Designing a nanobody against an archaeal McjB domain protein

An aspartate on a target loop stands out in this binding site: it meets the starting nanobody through both backbone and side chain, and supplies that complex's only salt bridge. The target is an archaeal Microcin J25-processing protein McjB C-terminal domain-containing protein, or possibly one domain of it. Nothing here is measured at the bench; structures and binding outcomes alike are computed.

Target sequence: MPKGDCYKANGRIVMKKMSASDAKNWILCHGVGILQTDGKPFGHAWVENGSRCIDKSNDQDINLPKKLYYQLGNFPVKGYKIYKYTPEQTGLAMVRNKHWGPWDLKPPR

Starting nanobody: QVQLVETGGGLVQPGGSLRLSCTASGFPLSGISTTWYRQAPGKQRELVAVIEADDSETNYTDSVRGRFTISRDNTKNMVYLQMNSLKPEDTAVYYCNVGLGRSWGQGTQVTVSS

The predicted pose of the binder on its target:
Amino acid sequence: MPKGDCYKANGRIVMKKMSASDAKNWILCHGVGILQTDGKPFGHAWVENGSRCIDKSNDQDINLPKKLYYQLGNFPVKGYKIYKYTPEQTGLAMVRNKHWGPWDLKPPR
Amino acid sequence: QVQLVETGGGLVQPGGSLRLSCTASGFPLSGISTTWYRQAPGKQRELVAVIEADDSETNYTDSVRGRFTISRDNTKNMVYLQMNSLKPEDTAVYYCNVGLGRSWGQGTQVTVSS
Repeated sequence: MPKGDCYKANGRIVMKKMSASDAKNWILCHGVGILQTDGKPFGHAWVENGSRCIDKSNDQDINLPKKLYYQLGNFPVKGYKIYKYTPEQTGLAMVRNKHWGPWDLKPPR
Repeated sequence: QVQLVETGGGLVQPGGSLRLSCTASGFPLSGISTTWYRQAPGKQRELVAVIEADDSETNYTDSVRGRFTISRDNTKNMVYLQMNSLKPEDTAVYYCNVGLGRSWGQGTQVTVSS
């Protein structure tokens, strides 16, 4: 089972943008970061809109410049790709997979 | 074992000041990005301030910029949030966390009321 509410919480943000005039500016990201407390890799999801990252997982409301957000999660991690999805691609992935993710990402256990 | 404890909250009048403290146990805060959040009733925890691992870089949400200052004392393994010119809109439970975090502590209540 995919871990946690980060995939659902952030996937829902992007799905709400499906019909927006700026839909292509809303990008769902799946990637691997490094936890700062113990150095362990973790799978995660967030949203990019222009130069900003949005993350509503774990009962949070984060809206930060991309550079700072990437520093918080230690993104990217060598050996792990960040997978990006437009709202349309997110919708197609939901229909195909029947869950909020991860889809292409193979996160660490 | 790994724990963050928030202290320093209280009741204050508009225009007043408070200093919140985040004390870490079980791991050092040096070399780790630390973040303050706040949560008003019925809302998610909103990010308020970040201090980067190297102390030279800070960032703030727009509503507190110029009024709040985040700082770190590595010798005490603590991070602070100095809150000046407090407004009723700042009323919330304040939490600290590290990086993107995993779990939340109890937080510390800040109430700004006349």

Numbering runs sequentially along each chain and follows no antibody scheme. The aspartate is target D59, in a stretch from N58 to L64 that lies against binder framework residues Y37, Q39, Q44, R45, L47 and W104. The binder's CDR1 loop meets target Q36 and T37, and CDR2 rests on the target helix at L68 and Q71. CDR3 reaches the same helix and nearby aromatic residues. Each mutant carries a swap in the binder and is compared with the template, the best design so far.

Mutant 1. L100G on the binder sends predicted binding far below that of the template. Binder L100, in CDR3, nestles among target F42, Y69, L72, G73 and F75. Glycine offers this largely hydrophobic patch no side chain and makes the loop more flexible, and the mutant cannot be placed reliably on the target. The leucine probably acts as an anchor, and it stays.

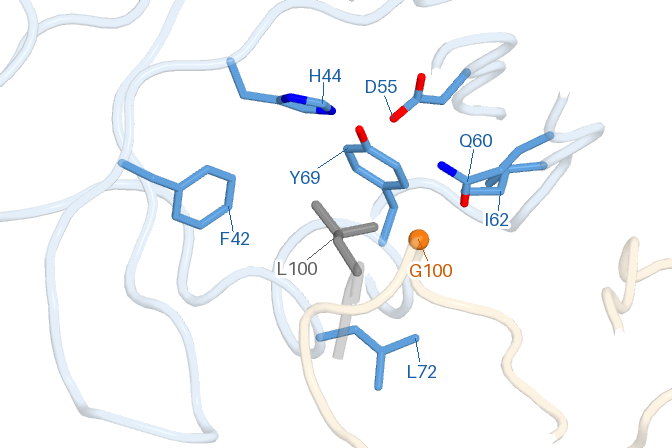
L100G is shown near target F42, Y69 and L72, with the old side chain in gray, the new residue in orange and target residues in blue. In every panel, a dashed line is a polar contact in that particular model; the text follows the consensus of the predictions, so the two can differ.

Mutant 2. Under I32V, the interface is predicted to become stronger. This CDR1 position leans on target Q36 both before and after losing a carbon. Elsewhere, binder T35 picks up target L72, while binder L100 loses touch with target F42. The local contact does not explain the gain, which may reflect a small resettling of the loops. This mutant becomes the template.

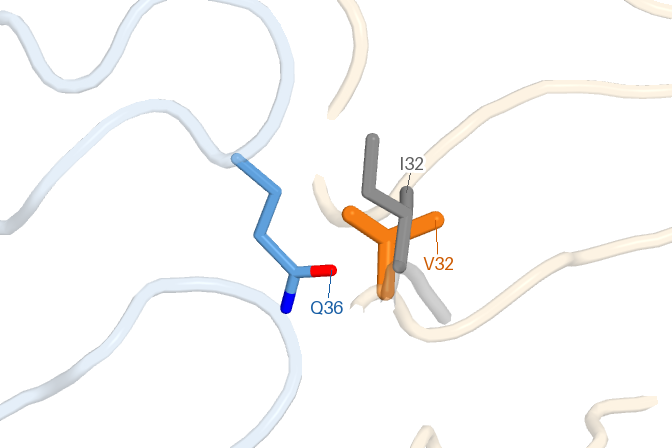
I32V is shown beside target Q36.

Mutant 3. Here S33R sharply lowers predicted binding. Binder S33, in CDR1, hydrogen-bonds to target Q36 through its backbone. Arginine could in principle keep that bond, yet no dependable complex emerges. Its length or positive charge may be poorly accommodated between the target's loop and helix. The swap is dropped.

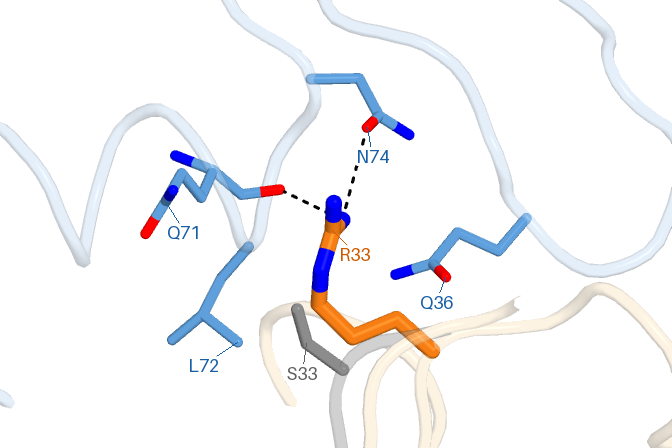
S33R is shown with target Q36, Q71, L72 and N74.

Mutant 4. The V98S mutant is expected to bind far less strongly than the template. Binder V98, in CDR3, sits against target Q36 and T37, whereas the serine version has no well-defined binding position. Even polar residues offer carbon surfaces for packing, and a small, polar serine probably covers them poorly. Valine remains.

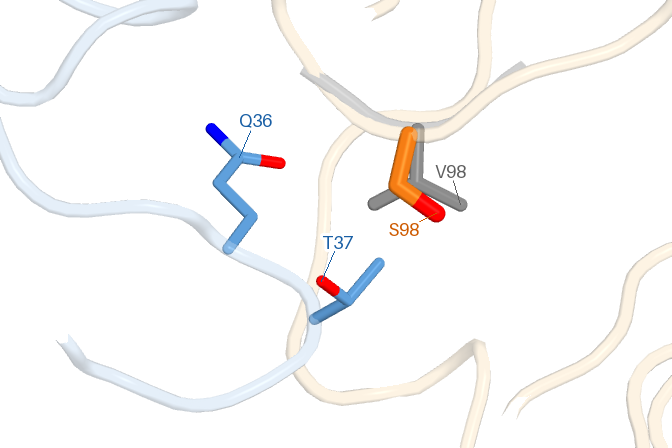
V98S is shown with target Q36 and T37.

Mutant 5. With N59L in place, the binder roughly matches the template in predicted binding. Either side chain at this CDR2 position lies against target L64, P65 and L68. Leucine would seem to suit that nonpolar surface, but changes elsewhere may cancel out: CDR3 gains contacts with target F42 and N58, while binder L47 loses its hold on target D61 and I62. The template keeps asparagine.

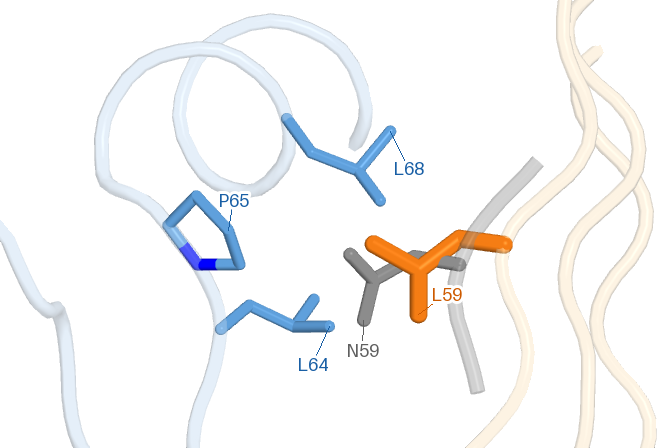
N59L is shown with target L64, P65 and L68.

Mutant 6. S33D moves predicted binding up from the template. The backbone bond from this CDR1 position to target Q36 survives, and aspartate adds hydrogen bonds to target Q36 and Q71, along with packing against Q36 and L72. A short carboxylate is a good acceptor for glutamine amides, which plausibly outweighs the lost backbone bond between binder L47 and target D61. S33D joins I32V in the template.

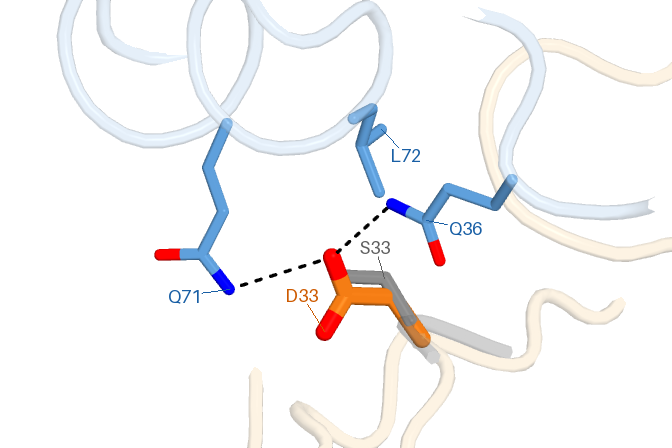
S33D is shown with target Q36, Q71 and L72.

Mutant 7. Under G99A, the modelled interface becomes much weaker. Binder G99, in CDR3, only grazes target Q36 and L72, and with alanine there the binder finds no convincing placement. In this template, the loop may lack room for a methyl group or depend on glycine's backbone freedom. Glycine is retained.

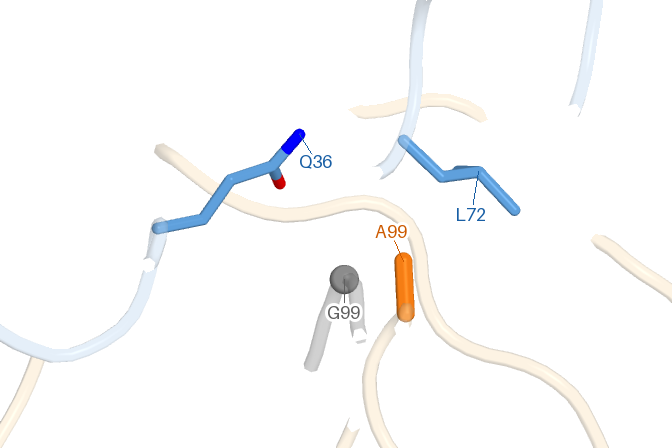
G99A is shown with target Q36 and L72.

Mutant 8. Here G101E raises predicted binding. Glycine at this CDR3 position makes a backbone hydrogen bond to target N58; glutamate instead lies against target T37 and hydrogen-bonds to it. Binder L47 recovers its bond to target D61, and binder L100 regains target F42 while losing a backbone bond to L72. The added grip on threonine, whose hydroxyl suits a carboxylate, probably helps. G101E is carried forward.

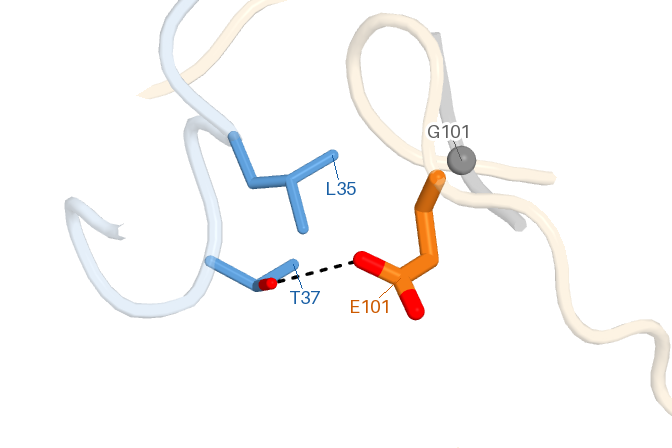
G101E is shown with target L35 and T37.

Mutant 9. The G99Y mutant is computed to bind far less strongly than the template. Where the binder's glycine just brushes target Q36 and L72, tyrosine introduces a large ring, and no trustworthy complex results. Crowding or a changed loop shape could dislodge neighbouring binder L100. The template is unchanged.

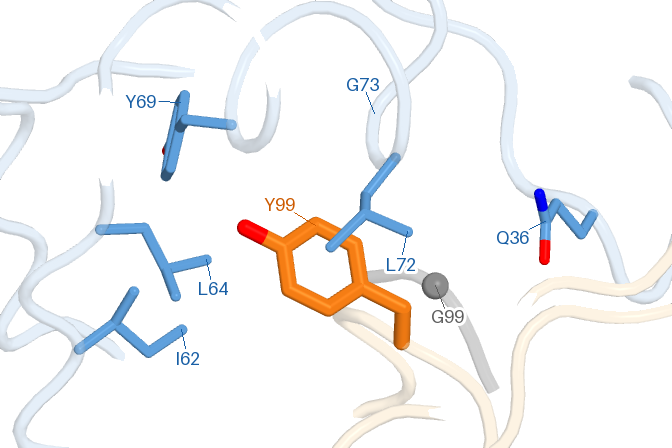
G99Y is shown among target Q36, I62, L64, Y69 and L72.

Mutant 10. With R102V in place, the binder is predicted to underperform the template by a wide margin. This CDR3 arginine touches target M1 and F42, and its backbone bonds to target N58. Valine makes only glancing contact with target T37 and Q60, and binder Y37 and Q44 lose contacts too. A short, branched side chain apparently cannot replace arginine's reach, so R102 stays.

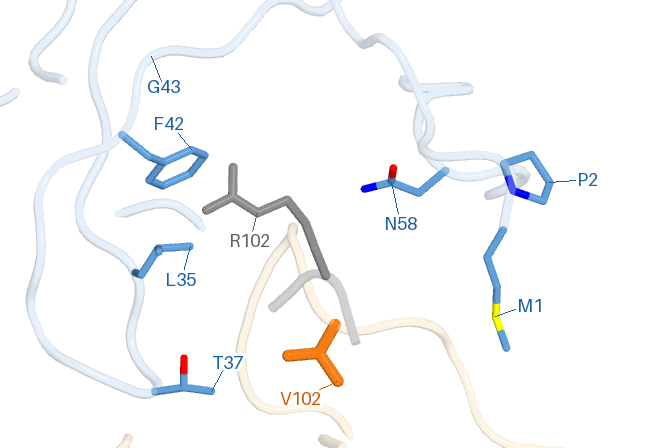
R102V is shown with target M1, T37, F42 and N58.

Mutant 11. E52I brings predicted binding up relative to the template. In CDR2, glutamate rests on target L68 and hydrogen-bonds to target Q71; isoleucine packs against both. Binder E57 and N59 gain contact with target L68 and L64, respectively, although binder D33 lets go of target Q71 and binder Y37 loses its bond to target Q60. This face of the helix seems to reward nonpolar packing enough to cover the lost hydrogen bonds. E52I enters the template.

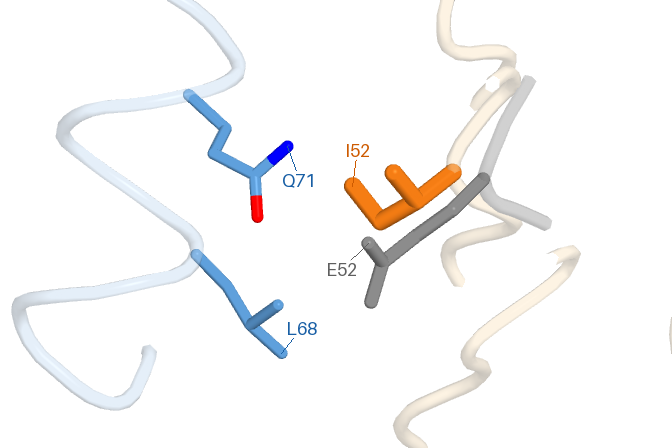
E52I is shown with target L68 and Q71.

Mutant 12. Under E57F, the interface is expected to become much weaker. Binder E57, in CDR2, forms a salt bridge with target K67 and touches target L68. Phenylalanine finds no lasting partner, and the binder shifts, pulling its I52 off the helix and breaking the salt bridge from its R45 to target D59. The charge pair with K67 likely helps set the binding orientation. Glutamate is kept.

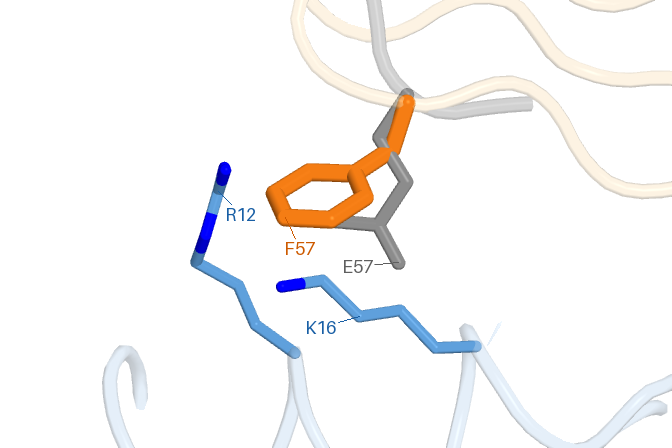
E57F is shown with target R12 and K16, with the old binder overlaid on the new pose.

Mutant 13. Here F27M keeps predicted binding about steady. Both side chains rest on target T37 from CDR1, suggesting that a flexible hydrophobic group serves as well as an aromatic ring at this spot. With no clear gain, the template keeps F27.

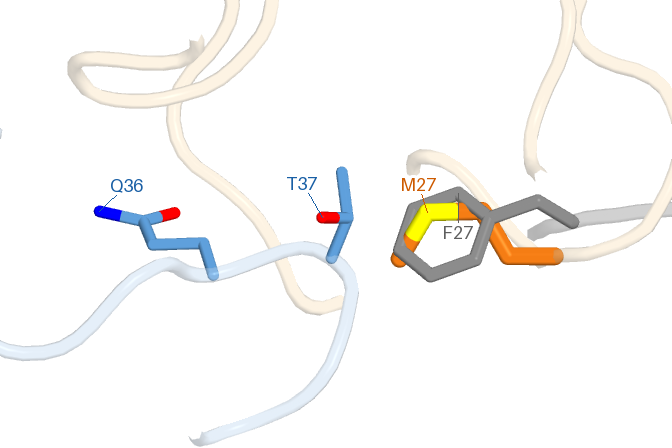
F27M is shown with target Q36 and T37.

Mutant 14. The V32L mutant is predicted to bind about as strongly as the template. Leucine preserves the CDR1 contact with target Q36, though binder D33 slips off target L72 and binder V98 off target T37. Since leucine is as large as the original isoleucine, size alone cannot explain the earlier gain from valine. V32 stays.

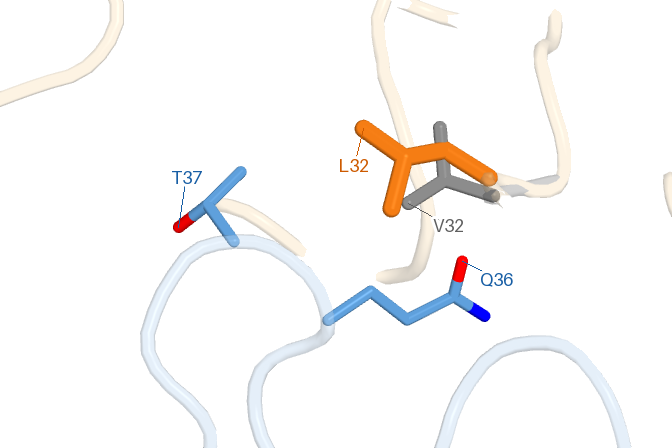
V32L is shown with target Q36 and T37.

Mutant 15. With R102E in place, the binder falls far short of the template in predicted binding. In this template, the CDR3 arginine hydrogen-bonds to the backbone of target G43 and also holds target N58. The glutamate version cannot be positioned with any certainty. Target K3, near the arginine in the starting complex, might seem to invite an acid, but valine and glutamate both lack arginine's length and side-chain hydrogen-bond donors, which may matter more. The swap is discarded.

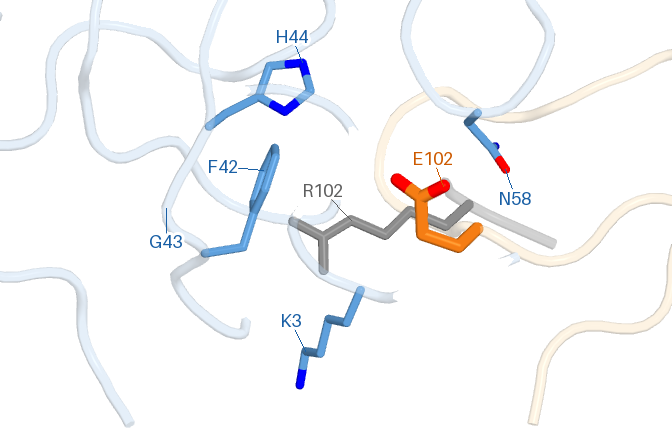
R102E is overlaid on the earlier design's pose, with target K3, F42, G43, H44 and N58.

Mutant 16. G99A, tried on the current template, leaves predicted binding essentially flat. Alanine now packs against target Q36 and L72, which glycine only skims, and binder R102 gains a hydrogen bond to target H44. The template has acquired G101E and E52I since mutant 7, and either or both may let CDR3 accommodate the methyl group. A swap's effect can thus depend on its background. Glycine remains.

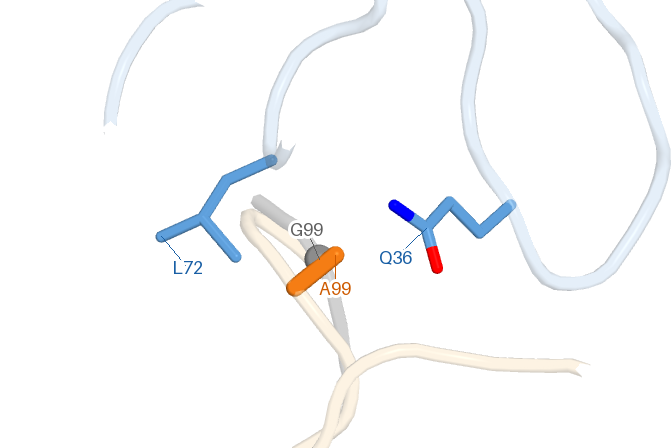
G99A is shown beside target Q36 and L72.

Mutant 17. Under V98T, the computed interface becomes far weaker. The CDR3 valine lies against target T37, while the threonine version yields no reliable complex. Threonine has nearly valine's shape, with a hydroxyl replacing a methyl. Together with V98S, this suggests that the position needs nonpolar character, whether for contact or to support the loop. Valine is retained.

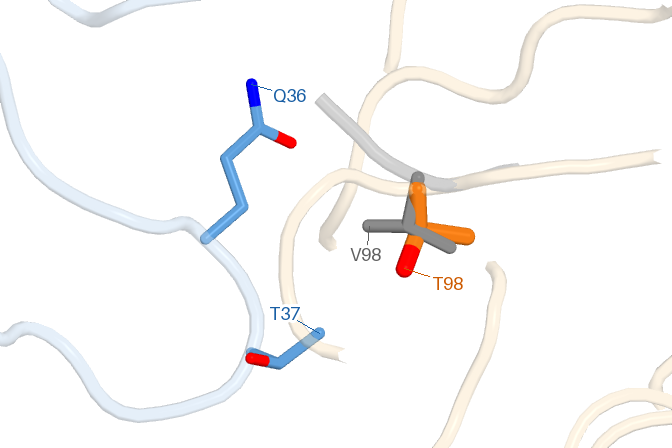
V98T is overlaid on the earlier design's pose, with target Q36 and T37.

Mutant 18. Here P28A holds predicted binding roughly level. Neither residue at this CDR1 position makes persistent contact with the target, and proline's rigidity appears dispensable for presenting the loop. The swap is not carried forward.

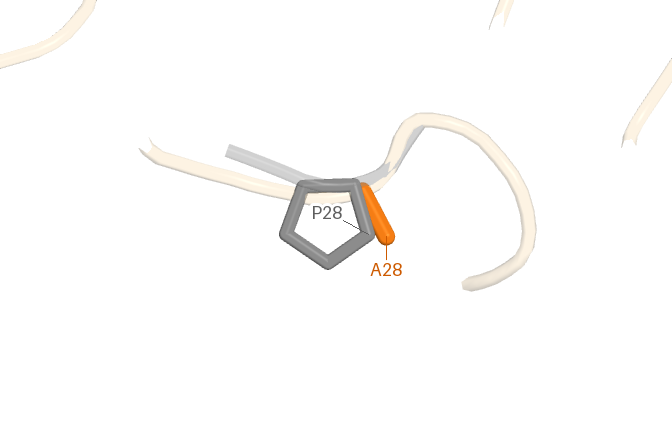
P28A is shown with no target residue close enough to draw.

The best design is mutant 11, which carries I32V/S33D/E52I/G101E. It is predicted to bind far better than the starting nanobody, and its interface is modelled with confidence.

Final nanobody: QVQLVETGGGLVQPGGSLRLSCTASGFPLSGVDTTWYRQAPGKQRELVAVIIADDSETNYTDSVRGRFTISRDNTKNMVYLQMNSLKPEDTAVYYCNVGLERSWGQGTQVTVSS

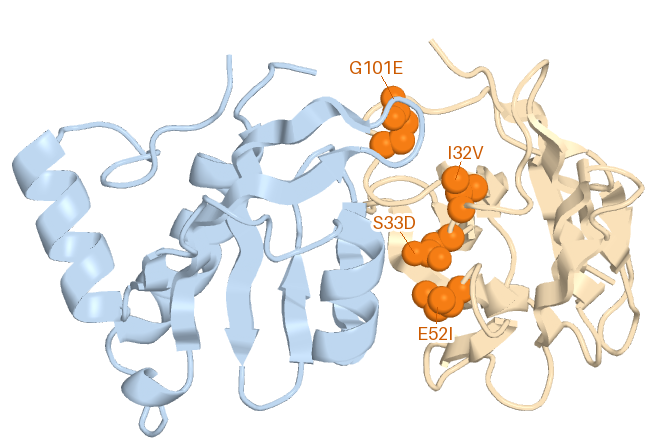
The whole final complex is shown with the target in pale blue, the binder in pale orange and the I32V/S33D/E52I/G101E side chains as orange spheres.

For this target, the predictions favor a CDR3 with nonpolar V98, with L100 in the hydrophobic patch around target Y69 and L72, with E101 bonding to target T37, and with R102 reaching the target backbone at G43. In CDR1 they favor valine or leucine at 32 and a short acid at 33, both facing target Q36. In CDR2 they favor hydrophobic I52 on the helix and acidic E57 opposite target K67. Binder positions 27, 28 and 59 tolerate the swaps tried. Framework residues Q39, Q44, R45 and L47 hold the target segment around D59 and D61 in the model, though no swap tests them.

The predictions argue against removing the binder's side chain at 100, placing polar residues at 98 or arginine at 33, and giving up the acid at 57 or the arginine at 102. Binder position 99 looks safest as glycine: alanine is tolerated in only one of the backgrounds tried, and a bulky ring is best avoided.